# Designing a minibinder against a ribosomal RNA methyltransferase

A cysteine sits midway along a β-strand of the target, with an aspartate a little way off on either side. That strand runs through the binding site on ribosomal RNA large subunit methyltransferase I from Desulfovibrionaceae, whose sequence here may be just one domain. All the structures and binding effects that follow are computed, not measured at the bench.

Target sequence: MQELKDSGAQFDTICVDPPAFIKRKKAFKEGLSAYQRVNKLAMDLVVDGGIVTSCSCSQHLSAQDLNRVLLHAASKSKTRIQTLIQGHQGPDHPVHPAMPETHYLKSYTVRVFKS

Starting minibinder: QSARRRSFIRRAQAWAREQAERLGDPDIDPGTPLLVDEDGEPILAAFKAPEYRELFVEWAERVLNQ

Modelled complex:
């Protein structure tokens, strides 16, 4: 886990696209922690001014939840983030208006500043 | 299994390879998966392409908001 950080890894762009860590409501806390850990790793590994795109396909993690995950990860990584893009479900998989549970694909693209 | 829920990393890798060829720039890193799930699908992938961060952002905006 820490081995990549120990190498002084310097990446310009990192993409985080994990599986649904939260499959049921009762797994919310454990899944949230998993999202926080992978996003913290991305922020640890990216260069100053680098880009992280973070996605989630979990129907139990809202866009607001993902935003809070990213803020928590940035705090733990001792970084600041600036949101450049908020992504949503694309037109090739249209959302059915009567089935809100199909509104689960979300993403953020952020720039990470290391002070 | 067959639901195409997660494809962003593989699309980013394909895009990076296209940029390297199209622009004639071998310095564009096609990306390295640093974490994978139990099926081998990437969870986290990292790219070393310092001159092309903004190009990535423009591409990402198109694919995440189309």
């Amino acid at each position: 886990m820490q081995e990549l950080k120990d190498s002084g890894a310097q990446f310009d762009t990192i993409c985080v696209d994990p599986p649904a860590f939260i499959k049921r409501k009762k797994a919310f806390k454990e899944g949230l922690s998993a999202y926080q850990r992978v996003n913290k790793l991305a922020m640890d590994l990216v260069v100053d001014g680098g880009i992280v795109t973070s996605c989630s396909c979990s129907q139990h993690l809202s866009a607001q939840d993902l935003n809070r995950v990213l803020l928590h990860a940035a705090s733990k990584s001792k970084t600041r983030i600036q949101t450049l893009i908020q992504g949503h479900q694309g037109p090739d998989h249209p959302v059915h208006p009567a089935m809100p549970e199909t509104h689960y694909l979300k993403s953020y693209t952020v720039r990470v500043f290391k002070s | 299994q067959s639901a195409r829920r997660r494809s962003f990393i593989r699309r980013a890798q394909a895009w990076a390879r296209e940029q390297a060829e199209r622009l004639g720039d071998p310095d564009i890193d096609p990306g390295t998966p640093l974490l994978v799930d139990e099926d081998g699908e990437p969870i986290l992938a990292a790219f070393k392409a310092p001159e092309y961060r903004e190009l990535f952002v423009e591409w990402a905006e198109r694919v995440l908001n189309q």

The binder's second strand, residues 43 to 47, pairs backbone to backbone with the target strand from Asp12 to Asp17, which includes that cysteine, Cys15. The binder's first helix lies against target Cys15 and Asp17, while its second runs past target Ile51 and Ile85 to His88. Each round edits the best design so far, called the parent, and is judged against it.

## Round 1: Phe47Trp and Glu61Arg

In a word, the prediction for Phe47Trp with Glu61Arg is "better". At the end of the binder's pairing strand, Trp47 keeps the backbone hydrogen bonds to target Asp12 and Thr13, and its larger ring rests on Cys15 as well as Thr13. In the second helix, Arg61 still leans on target Ile85 and adds a hydrogen bond to the backbone of Leu84, which suits a long donor side chain. Either could supply the gain, and both go forward.

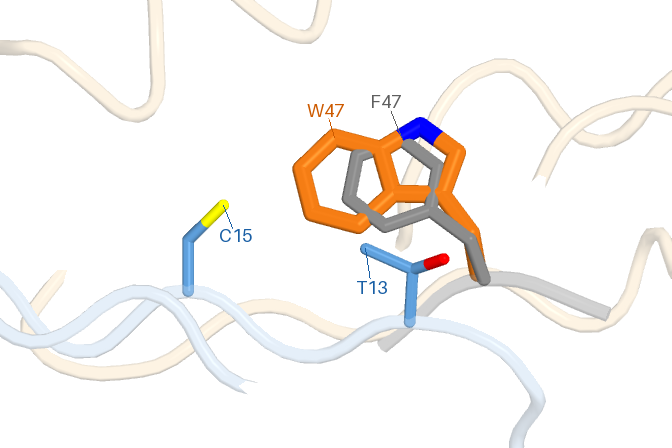
Phe47Trp beside target Thr13 and Cys15, with the old side chain gray, the new one orange and target residues blue. In every panel, a dashed line is a polar contact in that particular model; the text counts only contacts that most of the models share.

## Round 2: Lys48Asn and Ala49Ile

Lys48Asn and Ala49Ile, compared with the parent, produce tighter predicted binding. Both sit in the loop after the pairing strand. Position 48 only grazes the target before and after. Position 49 trades a backbone hydrogen bond to target Asp12 for contact with Thr13, whose methyl group is a plausible partner for isoleucine. This design becomes the parent.

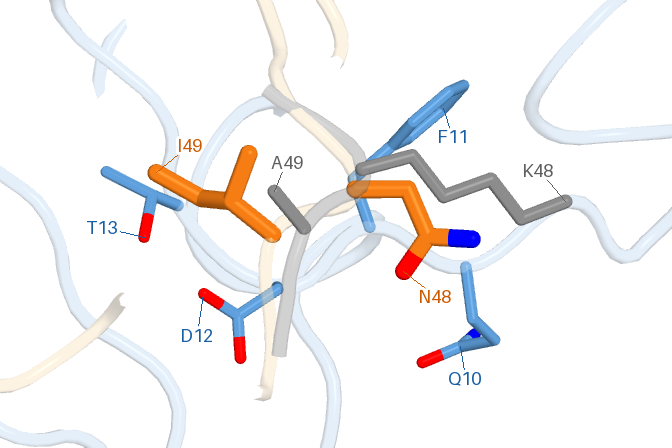
Lys48Asn and Ala49Ile beside target Gln10, Phe11, Asp12 and Thr13.

## Round 3: Trp47Phe and Ile49Ala

If Trp47Phe and Ile49Ala are made, predicted binding is badly compromised. Phe47 touches target Cys15 but loses the side-chain contact with Thr13 and the backbone bond to Asp12. Ala49 regains its own bond to Asp12 but also leaves Thr13. Uncovering that threonine seems costly, and both edits are dropped.

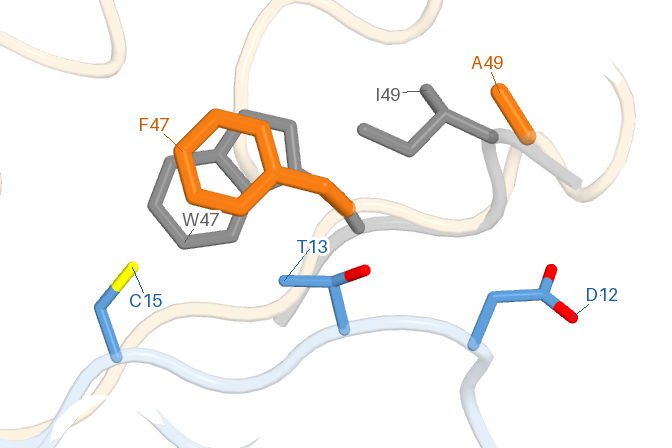
Trp47Phe and Ile49Ala beside target Asp12, Thr13 and Cys15.

## Round 4: Ile9Leu and Pro50Gly

For Ile9Leu with Pro50Gly, the one-word forecast is "worse". In the first helix, Leu9 stays on target Asp17 and gains a backbone bond to it, but lets go of Cys15. Gly50 replaces the proline's contact with target Asp12 with a backbone bond, and binder Arg53 loses its salt bridge to that aspartate. A more flexible loop may support the bridge less well. The parent stays.

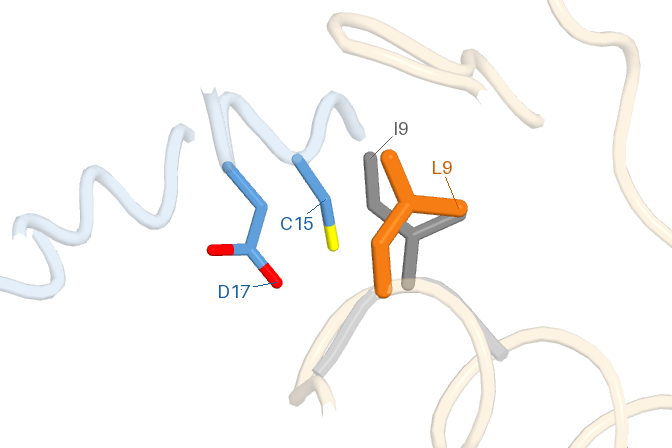
Ile9Leu beside target Cys15 and Asp17.

## Round 5: Ala46Ser and Trp47Phe

Set against the parent, Ala46Ser and Trp47Phe give looser predicted binding. Ser46, on the pairing strand, still meets target Phe11, but brings a hydroxyl to a greasy spot. Phe47 again gives up its Thr13 contact and Asp12 backbone bond. Either change could be responsible, and neither is kept.

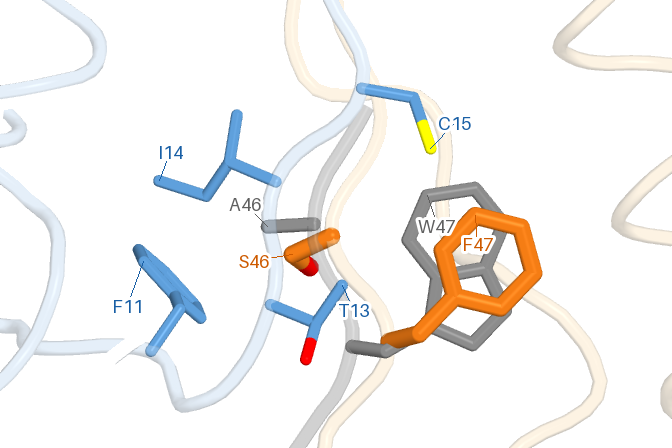
Trp47Phe and Ala46Ser beside target Phe11, Thr13, Ile14 and Cys15.

## Round 6: Arg5Lys and Ala45Tyr

With Arg5Lys and Ala45Tyr in place, binding is expected to suffer greatly. No reliable bound arrangement emerges, so there are no new contacts to read. In the parent, Arg5 in the opening loop brushes target Glu101, and Ala45 bonds through its backbone to Cys15. Lysine preserves the charge, so crowding by tyrosine at the strand pairing is the likelier suspect.

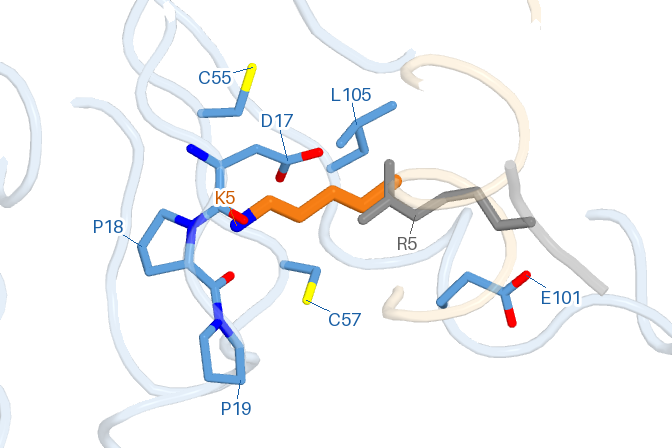
Arg5Lys, with the variant laid onto the parent's pose, near target Asp17, Cys55, Cys57 and Glu101.

## Round 7: Gln1Met and Arg5Glu

The short verdict on Gln1Met with Arg5Glu is "much worse", as modelled. Position 1 has no lasting hold on the target either way, and Glu5 loses the arginine's light touch on Glu101. An acid near that glutamate might be repelled, but the contacts do not explain so large a drop.

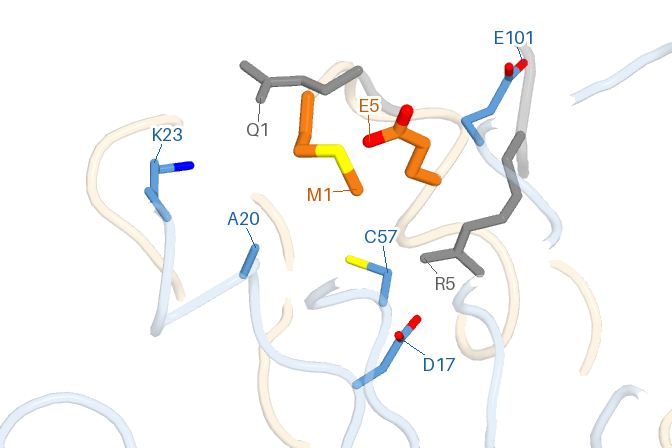
Gln1Met and Arg5Glu with target Asp17, Lys23, Cys57 and Glu101.

## Round 8: Ala45Met and Arg53Asn

Ala45Met and Arg53Asn produce weaker computed binding than the parent. Met45 keeps the backbone bond to target Cys15 and adds nothing. In the second helix, Arg53 forms a salt bridge with target Asp12, bonds to the backbone of Gly49 and lies against Ile51. The shorter, neutral Asn53 loses these, though it touches Asp12 and bonds to Thr13. Arginine's reach and charge look useful despite the nearby positive charge of target Arg111, although Met45 may share the blame.

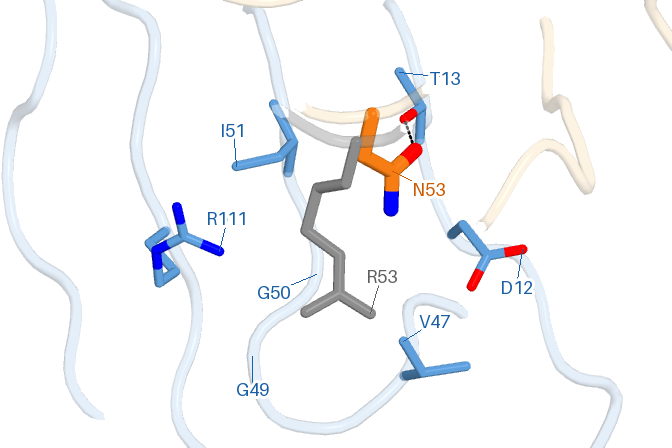
Arg53Asn among target Asp12, Thr13, Gly49, Ile51 and Arg111.

## Round 9: Ala46Val and Trp47Phe

If Ala46Val and Trp47Phe are made, predicted binding is essentially untouched. Val46 meets target Ile14 as well as Phe11, a reasonable fit for a small nonpolar side chain. This time Phe47 keeps all the tryptophan's contacts, so the larger ring appears dispensable in this setting. With no gain, the parent stays.

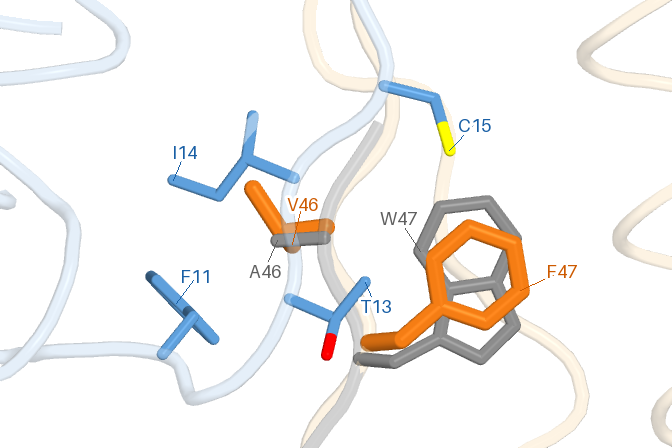
Trp47Phe and Ala46Val beside target Phe11, Thr13, Ile14 and Cys15.

## Round 10: Ala46Ile and Ala60Ile

Summed up in a word, Ala46Ile with Ala60Ile is predicted to be worse. Ile46 reaches target Phe11 and Ile14, as valine does. In the second helix, Ile60 presses on target Thr53 and Ile85, where alanine only skims Ile85. However, binder Arg61 loses its bond to Leu84, and binder Leu34 leaves Phe11, as it also does with Val46. The extra bulk may displace useful neighbours.

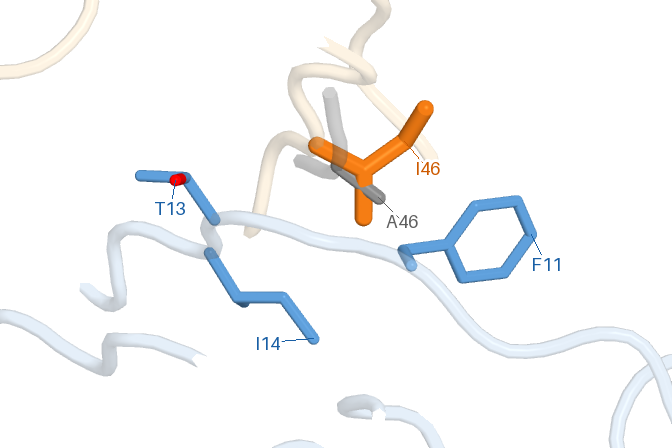
Ala46Ile beside target Phe11, Thr13 and Ile14.

## Round 11: Arg4His and Leu35Asp

Relative to the parent, Arg4His and Leu35Asp produce far looser predicted binding, and the binder cannot be placed with confidence. In the parent, Arg4 just reaches target Glu101, while Leu35 on the first strand skims Met1 and Val38. Losing a positive charge, or putting an acid in nonpolar surroundings, could matter, but such light contacts leave the cause open.

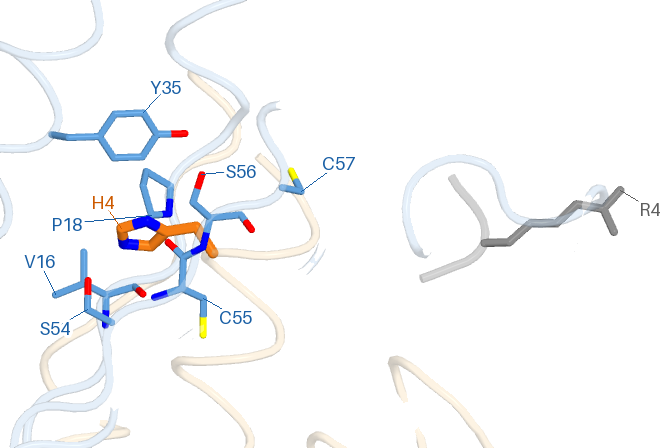
Arg4His, with the variant laid onto the parent's pose, near target Pro18, Tyr35, Cys55 and Cys57.

## Round 12: Ala12Trp and Phe56Ser

Making Ala12Trp and Phe56Ser is expected to compromise binding severely. Phe56, in the second helix, covers target Thr13, Cys15 and Ile51, whereas serine offers only a hydrogen bond to Thr13. In the first helix, binder Ala12 is close to Cys15, and its bulky replacement settles on Thr13 as binder Trp47 and Ile49 lose that contact. The pair seems to break up a nonpolar cluster.

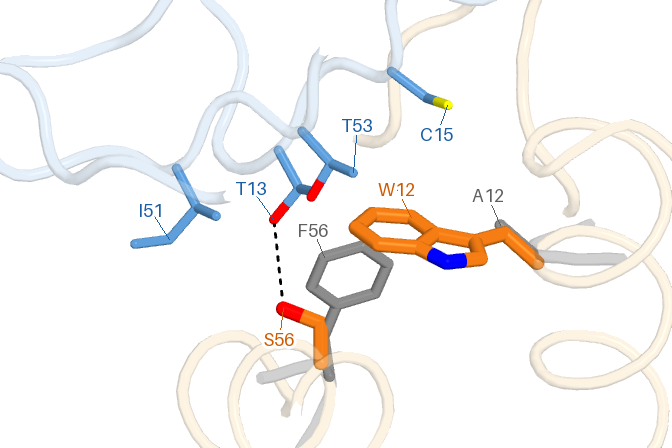
Phe56Ser and Ala12Trp around target Thr13, Cys15, Ile51 and Thr53.

## Round 13: Phe8Arg and Ala45Val

For Phe8Arg with Ala45Val, the prediction comes down to "far worse". Phe8, in the first helix, lies across target Cys15, Thr53 and Cys55, a patch suited to an uncharged ring. Arg8 keeps Cys55 but otherwise shifts to Asp17 and Leu105, losing the backbone bond to Asp17. Val45 retains its backbone bond to Cys15, yet the side chains of binder Trp47 and Ile49 lose their hold. Either the lost ring or the branched valine could unsettle them.

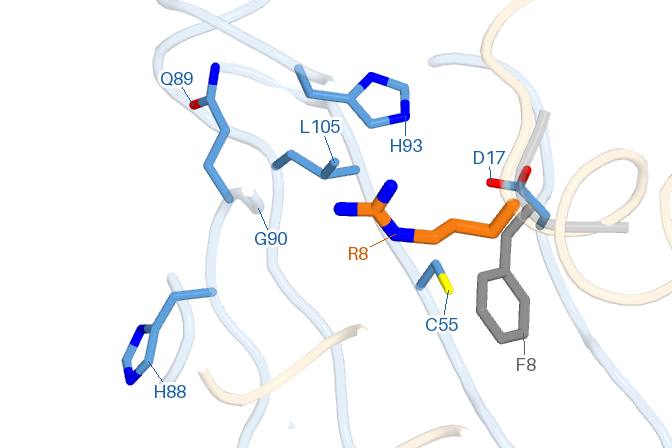
Phe8Arg among target Asp17, Cys55, His88 and Leu105.

## Round 14: Ser7Asn and Gln66His

Ser7Asn and Gln66His give computed binding about equivalent to the parent's. Position 7, just before the first helix, brushes target Asp17 with either side chain. At the binder's tip, His66 loses the glutamine's faint contact with His88, Gln89 and Gly90. Both positions seem peripheral, and the edits are not kept.

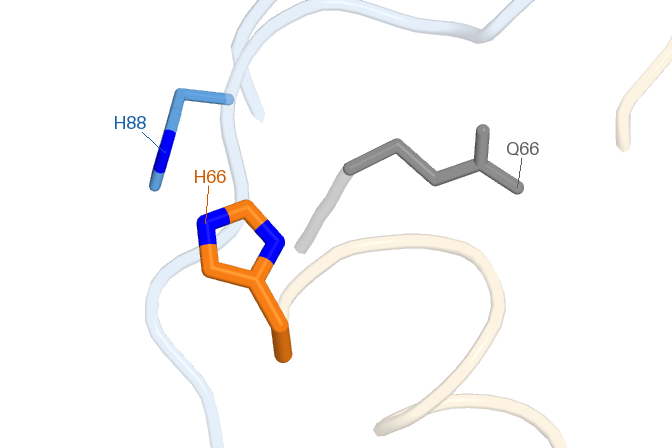
Gln66His near target His88, with the old binder laid onto the new pose.

## Round 15: Trp47Phe and Asn48Lys

If Trp47Phe and Asn48Lys are made, modelled binding is much the same. Phe47 matches the tryptophan's contacts, and Lys48 rests on target Phe11, whereas asparagine only grazes Asp12. This variant differs from the start only by Ile49 and Arg61, which suggests that one or both carry the earlier gains. The parent stays.

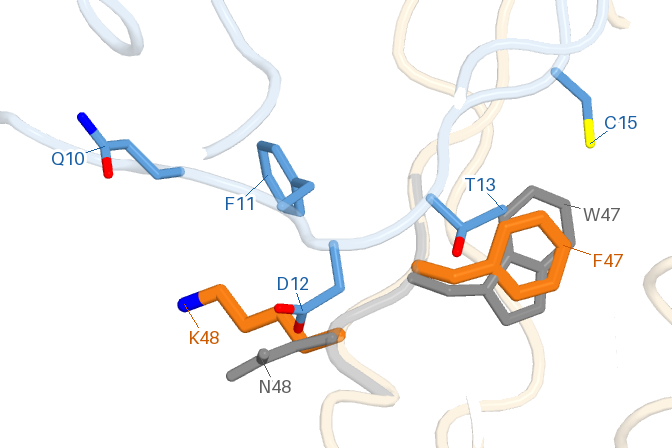
Trp47Phe and Asn48Lys beside target Phe11, Asp12, Thr13 and Cys15.

## Round 16: Phe8Tyr and Ile43Ala

Put briefly, Phe8Tyr with Ile43Ala is predicted to be much worse. Tyr8 keeps the phenylalanine's contacts, though its hydroxyl could carry a hidden cost. At the start of the pairing strand, Ala43 holds the backbone bond to target Asp17 and still touches Pro18, but falls short of Pro19. Binder Ile49 also leaves Thr13, and Arg61 loses its Leu84 bond. Isoleucine against the prolines may help seat the whole binder.

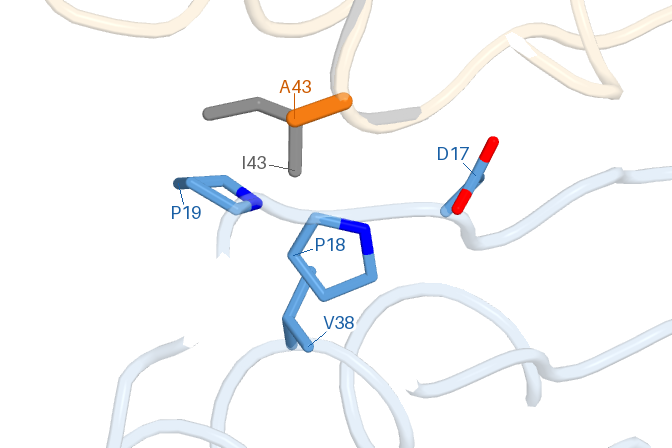
Ile43Ala beside target Asp17, Pro18, Pro19 and Val38.

## Round 17: Arg53Trp and Arg61Lys

Arg53Trp and Arg61Lys, compared with the parent, produce far weaker predicted binding, with no trustworthy model of the complex. Tryptophan cannot reproduce the salt bridge to target Asp12, and the shorter lysine may miss the backbone of Leu84. The first idea agrees with the Arg53Asn round, but neither edit is isolated.

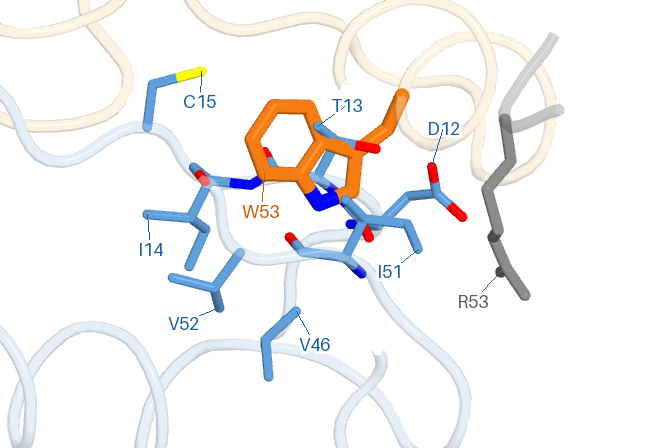
Arg53Trp, with the variant laid onto the parent's pose, near target Asp12, Thr13, Cys15 and Ile51.

## What this target wants from a binder

The best design is the one from round 2, carrying Phe47Trp, Lys48Asn, Ala49Ile and Glu61Arg. It is predicted to bind better than the start, and its interface is modelled with confidence.

Final sequence: QSARRRSFIRRAQAWAREQAERLGDPDIDPGTPLLVDEDGEPILAAWNIPEYRELFVEWARRVLNQ

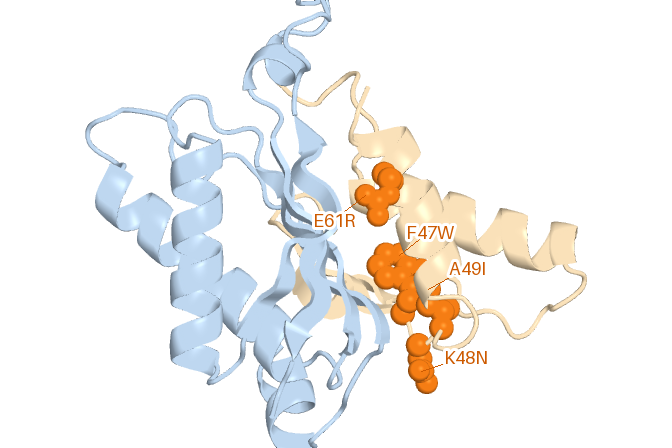
The final complex, with the target pale blue, the binder pale orange and side chains that differ from the start as orange spheres.

The predictions favor a binder strand that pairs with target Asp12 to Asp17, surrounded by well-fitted nonpolar side chains. On that strand, they favor Ile43 against the prolines, alanine at 45, alanine or valine at 46 and an aromatic ring at 47. Leu44, never edited, lies against target Ile14, Val16, Leu41 and Ala42. Binder Phe8, Ile9 and Phe56 gather around target Cys15, and Ile49 covers Thr13, a contact absent from several of the poorest variants.

Around this core, the predictions favor long polar side chains: Arg53 for target Asp12 and Arg61 for the backbone of Leu84, with the unedited Glu54 pairing with Arg111. Binder positions 7, 48 and 66 appear tolerant.

Because the edits come in pairs, the warnings are inferences. The predictions argue against added bulk at binder positions 12, 45 and 60, polar replacements at 8, 35, 46 and 56, smaller residues at 43, 49 and 50, and removing the positive charge at 4, 5 or 53.